# Swapping residues in a minibinder against a bacterial abortive infection protein-like target

The target is an abortive infection protein-like C-terminal domain-containing protein from bacteria.

Target sequence: MLTRPEIFMITNGYIGVSSGYLGDFSYRTHEEFYPYFCDLDISPTAYEGTTRQKFLTILENADAITQAKIIRGVLKKYPVDFFPEDQRQAKQRSFLAIEELIRRLEGGQGVSVNVLIITNKVVERAIQDTKVLIETNGATSGVDRIHTTLHGYLKEVCKQAGIEVEENETLTQVFKKLKINHPALQKAGPRQHDIDHIINSFSIALDKLNPIRNKASLSHPNEELLEEDEAMFVLNAAQTVLNYLNSKFKL

Starting minibinder sequence: SPEDPSLRGPKGEKFKLKDDIDELQMGIEYLEHAISKNERVTAVINIANGIEIKVDKIESDDSDEQVKNIYRKTISRIEAVKADLEKKLQ

Modelled complex:
Amino acid sequence: MLTRPEIFMITNGYIGVSSGYLGDFSYRTHEEFYPYFCDLDISPTAYEGTTRQKFLTILENADAITQAKIIRGVLKKYPVDFFPEDQRQAKQRSFLAIEELIRRLEGGQGVSVNVLIITNKVVERAIQDTKVLIETNGATSGVDRIHTTLHGYLKEVCKQAGIEVEENETLTQVFKKLKINHPALQKAGPRQHDIDHIINSFSIALDKLNPIRNKASLSHPNEELLEEDEAMFVLNAAQTVLNYLNSKFKL
Amino acid sequence: SPEDPSLRGPKGEKFKLKDDIDELQMGIEYLEHAISKNERVTAVINIANGIEIKVDKIESDDSDEQVKNIYRKTISRIEAVKADLEKKLQ
Repeated sequence: MLTRPEIFMITNGYIGVSSGYLGDFSYRTHEEFYPYFCDLDISPTAYEGTTRQKFLTILENADAITQAKIIRGVLKKYPVDFFPEDQRQAKQRSFLAIEELIRRLEGGQGVSVNVLIITNKVVERAIQDTKVLIETNGATSGVDRIHTTLHGYLKEVCKQAGIEVEENETLTQVFKKLKINHPALQKAGPRQHDIDHIINSFSIALDKLNPIRNKASLSHPNEELLEEDEAMFVLNAAQTVLNYLNSKFKL
Repeated sequence: SPEDPSLRGPKGEKFKLKDDIDELQMGIEYLEHAISKNERVTAVINIANGIEIKVDKIESDDSDEQVKNIYRKTISRIEAVKADLEKKLQ
């Protein structure tokens, strides 16, 4: 469920409110919003007040899945490029925050055990979030999240396939076990040895370039953070590994 | 049309004032939440500035002392928050 501070961030931080008008909504376009952008059969005519007040009442009374559909509809109606150029960096940050709220709302419904499961979609999200941060702000700190989520995904895939993994194994060690033991990766093509070597080199690069694992921070603070080019290298390497696995798992 | 009053929400009467007061109260809740989460000092100051701008733009019922007290409390809280946070920037 969304909290009132989160609802305020959506209405005032992202859409914009002016004298009770939410964004550019009229009564007509607000009526059209729920079926066209949210795939919902909700009628704002059942409520009184400004378009802001009606939206708040509808959103606060909705369950978590309905709330997720509504705020997905907000992102569809108001993409970041809808806003003036001088506002787009701030709107991009809010857009990402809203997408995290959507994941929480959708992940919290009947899948509370699955909140602990790292899927390929969690890894893809970490990659995309980090890409946006680098491109908009030059921030490279998201690279550690890419490594952490990919490492956890590989462990989860091993676990589901009955492959035993030690608690302290690196991403490279887990990936090697996965390649050797996972049924979907047992294809014996003429180039498979070379492909395995190349992909293993990407996993080694991910381990060596992980900022968290290279903790000499007190001695060499500038060496903890990747430059943009190095961060993009890690991002692309992680995406390559993920794409290879998705292809092999038919995802 | 968006300019047609019948196609937009009610304006001008107690509906607008009630909506403005509710928006300010939600804004203060958001500010307090950001403080409780140890958000960056500059981000919290920007939230407080945004609320202050909205208070300055909202017309009040000059005859209603309860509404005037709400605006005074809002401004007082914002000023206290900004003073505390500006010390942290020094």

All structures and binding outcomes here are computed estimates that only experiments could confirm.

## Step 1: L7->W

Will L7->W let the binder engage the target more strongly than the starting design, our reference? No, it is predicted to engage about as strongly.

L7, in a binder loop, shares a backbone-to-backbone hydrogen bond with target Y27. The pose shifts, and tryptophan instead rests against Y27 and makes a backbone hydrogen bond to target Y21. The trade seems even, and L7 stays.

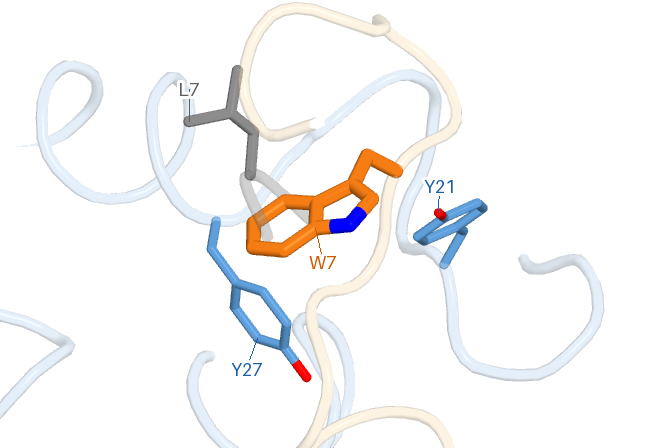
L7->W beside target Y21 and Y27, with the old side chain gray, the new one orange and target residues blue. These views use one predicted model apiece and draw its polar contacts as dashes; the text goes by what most predictions agree on, which may be fewer bonds.

## Step 2: Y30->H

Is the Y30->H variant likely to gain or lose affinity? It is predicted to lose a great deal.

Y30, on the binder's first helix, lies against target P5, F8 and M9. The variant cannot be placed reliably, so its contacts are unknown. Histidine is smaller and more polar, and plausibly covers this greasy patch poorly. The reference keeps Y30.

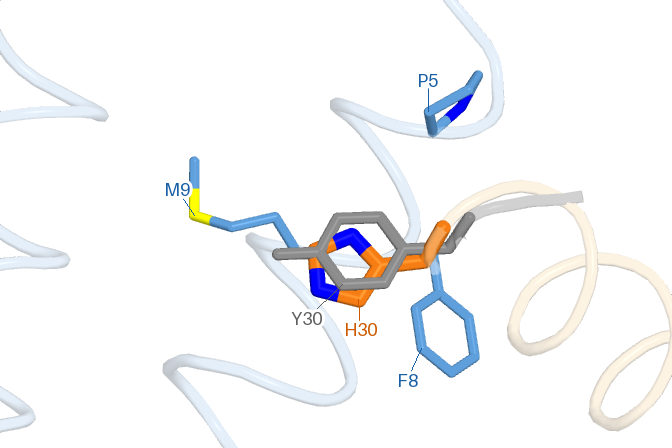
Y30->H overlaid on the reference pose, with target P5, F8 and M9.

## Step 3: F15->N and E23->Q

Do F15->N and E23->Q together strengthen the binder's hold? No, predicted binding gets much weaker.

Both sit on the first helix, where F15 leans on target G49, while E23 hydrogen-bonds to target N12 and contacts V17. No dependable pose emerges for the variant. Losing a hydrophobic ring or a negative charge could matter, but this step cannot separate the two. Neither swap is kept.

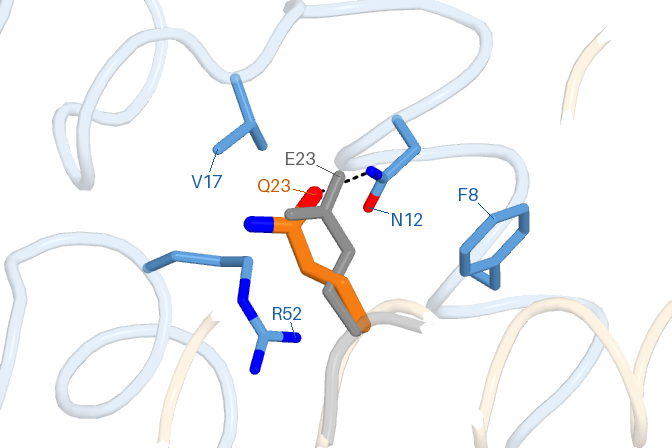
E23->Q with target F8, N12, V17 and R52.

## Step 4: L7->Y

Is L7->Y an upgrade? No, it is computed to be more of a sidegrade.

The binder shifts, the backbone hydrogen bond with target Y27 disappears, and tyrosine only grazes target S26. With two aromatic replacements making little difference, this loop position appears to gain nothing from a ring. The reference is unchanged.

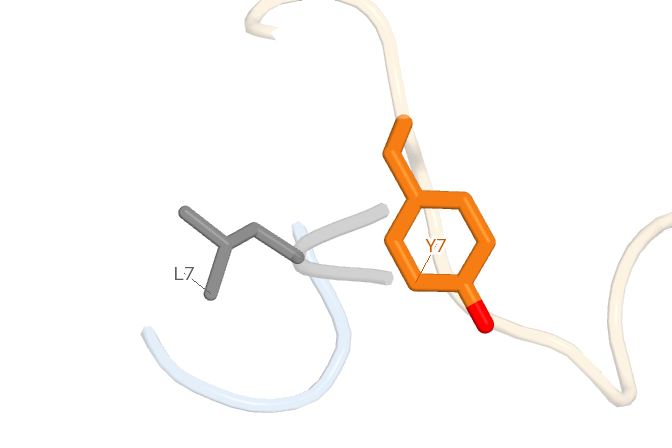
L7->Y, with the old binder overlaid on the new pose and no target residue near enough to draw.

## Step 5: P10->S

Will P10->S make the binder engage more strongly? No, the modelled strength is about the same.

P10, early in the first helix, just brushes target Y27 and T50. Serine finds no lasting partner, and in the shifted pose binder R8 stops resting on target Y21. These contacts apparently count for little, or the shift compensates. P10 remains.

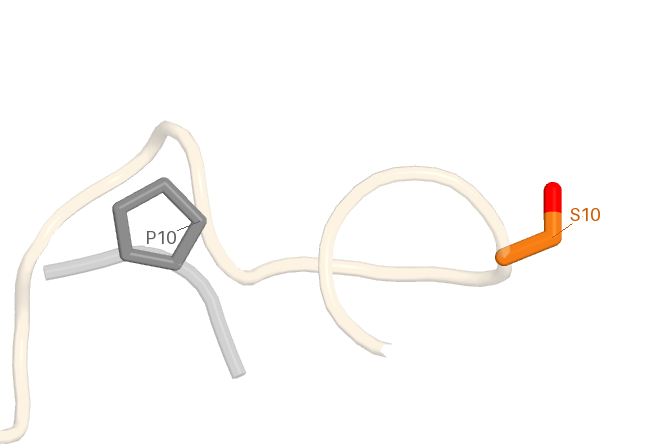
P10->S, with the old binder superimposed on the new pose.

## Step 6: R8->K and E29->Y

Should we expect R8->K with E29->Y to gain or lose affinity? The prediction is a large loss.

In the reference, loop residue R8 lies against target Y21 and hydrogen-bonds to it, while E29 on the first helix forms a salt bridge with target R4. The variant has no trustworthy pose. Tyrosine lacks the charge for that bridge, and lysine lacks arginine's flat, hydrogen-bonding head, so either could be responsible. Both are dropped.

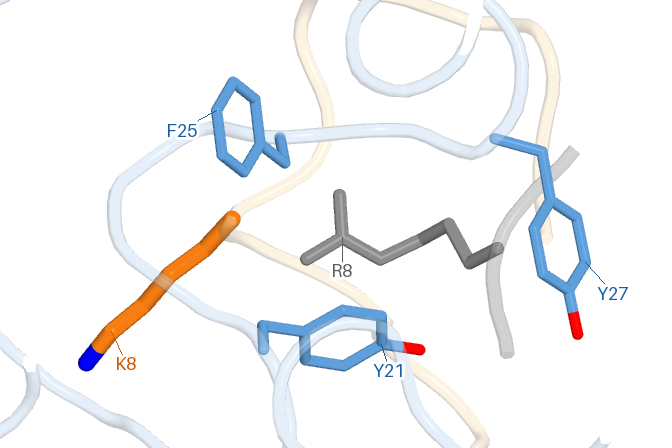
R8->K overlaid on the reference pose, with target Y21, F25 and Y27.

## Step 7: F15->I

Does F15->I strengthen how the binder holds onto the target? Yes, it strengthens predicted binding.

Phenylalanine sits against target G49, whereas isoleucine only skims G49 and Q53, and the binder takes a different pose. Lighter contact does not itself explain a gain. Perhaps a smaller side chain that is still hydrophobic lets the first helix settle more favorably. This variant becomes the reference.

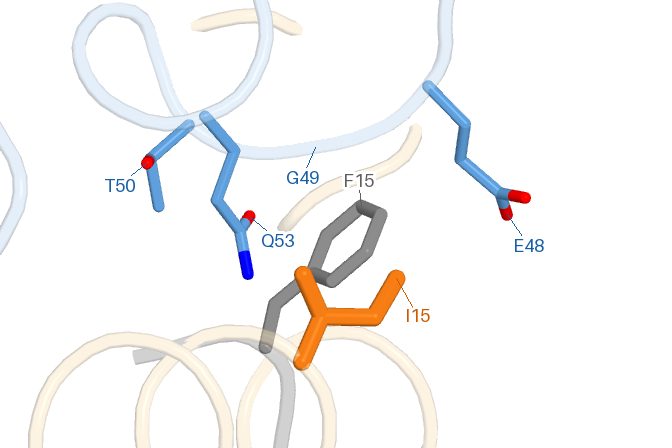
F15->I with target E48, G49, T50 and Q53, the old binder overlaid on the new pose.

## Step 8: E23->M

Is E23->M an upgrade? No, it is a predicted downgrade.

In the current reference, E23 hydrogen-bonds to target N12 and nestles against N12, V17 and R52. Methionine contacts target F8 and R52 but gives up the hydrogen bond. Meanwhile, a salt bridge to R52 passes from binder D22 to D20. The likely lesson is that N12 needs a polar partner here, so E23 stays.

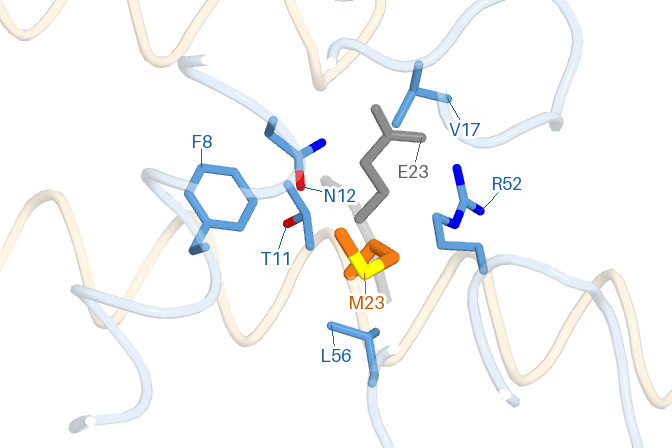
E23->M among target F8, T11, N12, V17, R52 and L56.

## Step 9: L7->P and N38->H

Will L7->P and N38->H let the binder engage more strongly? No, less strongly, according to the prediction.

Both are binder loop positions. L7 now lies against target G49 and T50, contacts that proline loses, while residue 38 has no stable target contact in either form. As the pose shifts, binder D4 trades its salt bridge with target K54 for contact with Y21. Proline may reshape its loop unfavorably, though neither swap is tested alone. The reference stands.

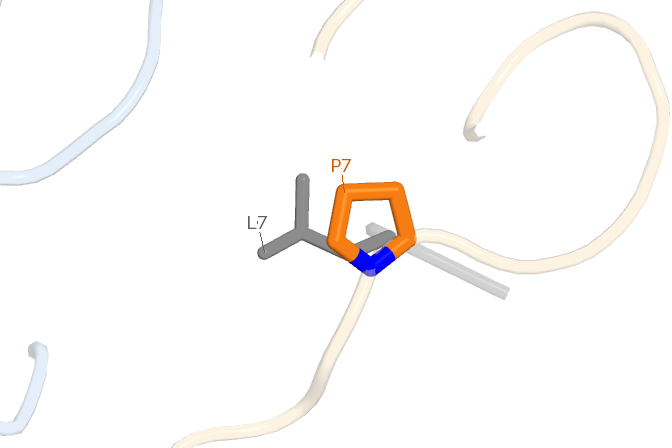
L7->P, with the old binder laid over the new pose.

## Step 10: D64->V

Is the D64->V variant likely to gain or lose affinity? It is predicted to gain a great deal.

Position 64, on the binder's second helix, makes no consistent target contact as either aspartate or valine, so its own contacts cannot explain the result. The pose shifts, however: binder P5 meets target Y27, binder A43 meets target N12, and binder V44 forms a backbone-to-backbone hydrogen bond with N12. Replacing a charge with a hydrophobic group may act indirectly, through the binder's fold. V64 joins I15 in the reference.

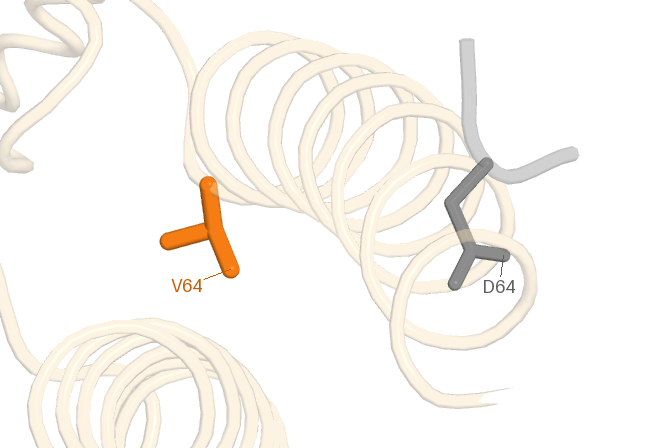
D64->V, with the old binder overlaid on the new pose and no target residue within drawing range.

## Step 11: E23->Q and M26->W

Do E23->Q and M26->W together tighten the binder's hold? Yes, modelled binding gets stronger.

Glutamine preserves the hydrogen bond to target N12 and the contacts with V17 and R52. One helical turn along, tryptophan keeps methionine's contacts with target R4, I7, F8 and L56 and also reaches E60. Elsewhere, binder D19 gains a hydrogen bond to the backbone of target G20, and binder A48 gains a backbone hydrogen bond to target S19. Binder P2 and E3 let go of target Y27 and Y21, respectively.

The broad ring plausibly suits this largely hydrophobic patch, but the credit belongs to the pair, and both enter the reference. Since Q23 is tolerated here, suspicion for step 3 leans toward F15->N, although the surrounding design differs.

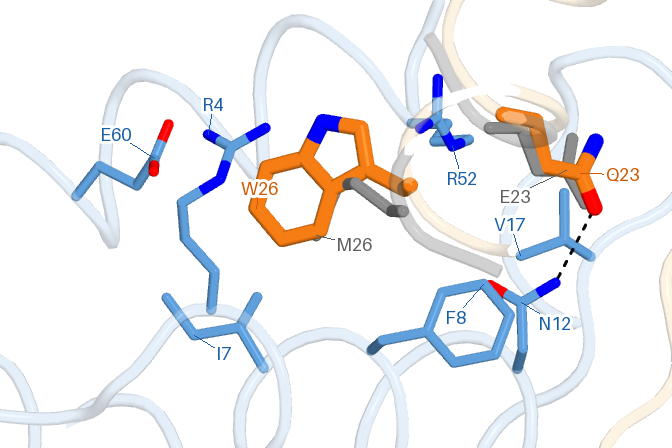
M26->W and E23->Q with target R4, I7, F8, N12, V17, R52 and E60.

## Step 12: A48->G

Is A48->G an upgrade? No, it is computed to be a steep downgrade.

A48, on the binder's first strand, makes the backbone hydrogen bond to target S19. Glycine merely brushes S19 and G20, and the pose shifts. Binder D19 loses its bond to target G20, binder D22 its bridge to target R52, and binder Q23 its contact with target V17. New links from binder D20 and N46 to R52, and from binder E3 to target Y21, evidently fail to compensate. Glycine's flexibility may loosen the strand, and A48 is retained.

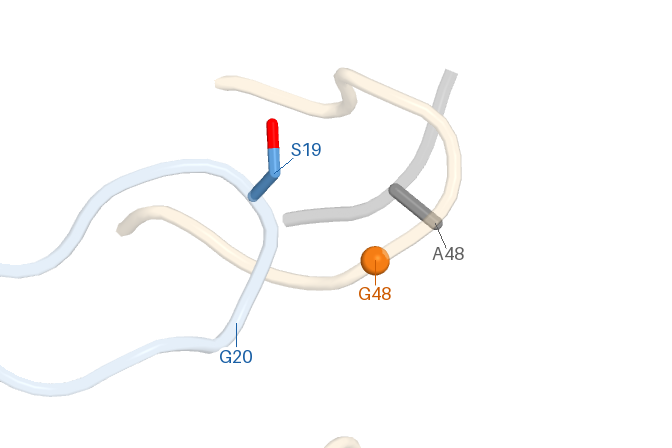
A48->G beside target S19 and G20.

## Step 13: I47->N

Will I47->N let the binder engage the target more strongly? No, it is expected to engage less strongly.

On the same strand, isoleucine grazes target S19, and asparagine grazes S19 and G20. The larger changes lie elsewhere: binder N46 and D19 lose their hydrogen bonds to the backbones of target S19 and G20, and binder Q23 leaves target V17. Binder P2 regains its bond with target Y27, and binder Y30 contacts target M9, apparently to insufficient effect. Branched isoleucine favors strands and may keep its neighbors aligned. I47 stays.

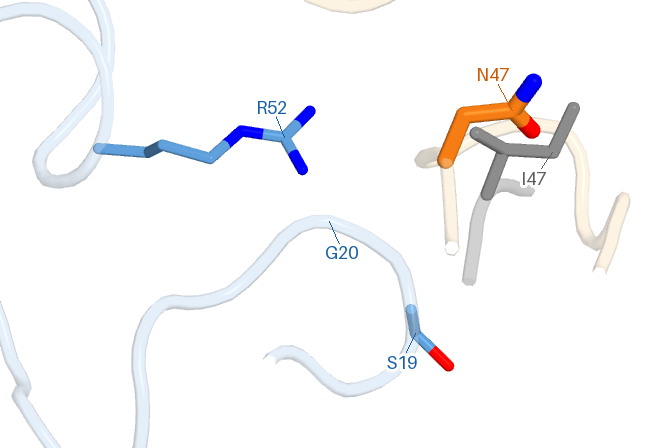
I47->N with target S19, G20 and R52.

## Step 14: A48->S

Is A48->S likely to raise or lower affinity? It lowers predicted affinity, though less than glycine does.

Serine only lightly touches target S19. The backbone hydrogen bond there disappears, as does the bond from binder D19 to target G20. Both replacements for alanine lose these bonds, suggesting that its small nonpolar side chain helps position the strand. The reference keeps A48.

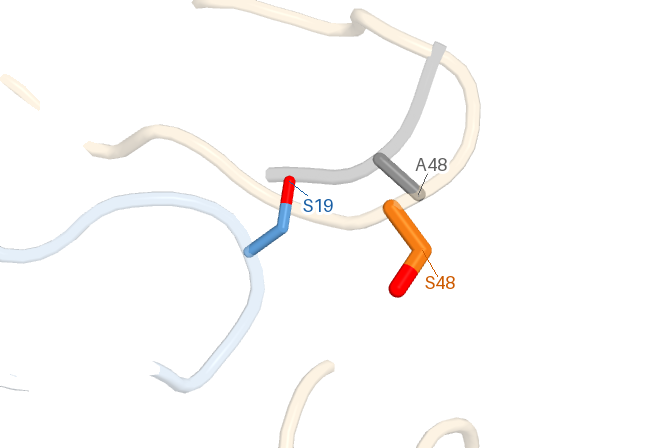
A48->S beside target S19.

## The resulting design

The best design overall is the reference from step 11, carrying F15->I, E23->Q, M26->W and D64->V. It is predicted to bind far better than the start, and its interface is modelled with confidence.

Final sequence: SPEDPSLRGPKGEKIKLKDDIDQLQWGIEYLEHAISKNERVTAVINIANGIEIKVDKIESDDSVEQVKNIYRKTISRIEAVKADLEKKLQ

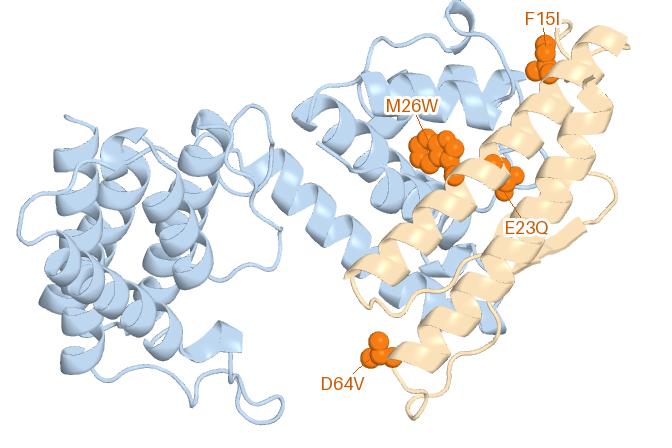
The whole final complex, with the target pale blue, the binder pale orange and side chains that differ from the start as orange spheres.

## What does this target want from a binder?

The predictions favor a helix that covers the hydrophobic surface around target F8 with large side chains, here W26 and Y30, helped by binder H33 on target P5 and binder I45 on F8. They favor acidic partners for the target's positive charges: binder D19 and D22 for R52, E29 for R4, and D4 for K54. Binder position 23 does best with a polar side chain that hydrogen-bonds to target N12, and position 15 with a moderately sized hydrophobic one beside target G49.

The binder's strand adds backbone hydrogen bonds, from V44 to target N12 and from N46 and A48 to target S19. Away from the interface, valine is favored over aspartate at binder position 64.

On the binder, the predictions argue against histidine at 30, methionine at 23, asparagine at 47, and glycine or serine at 48, and they show no benefit from an aromatic ring at 7.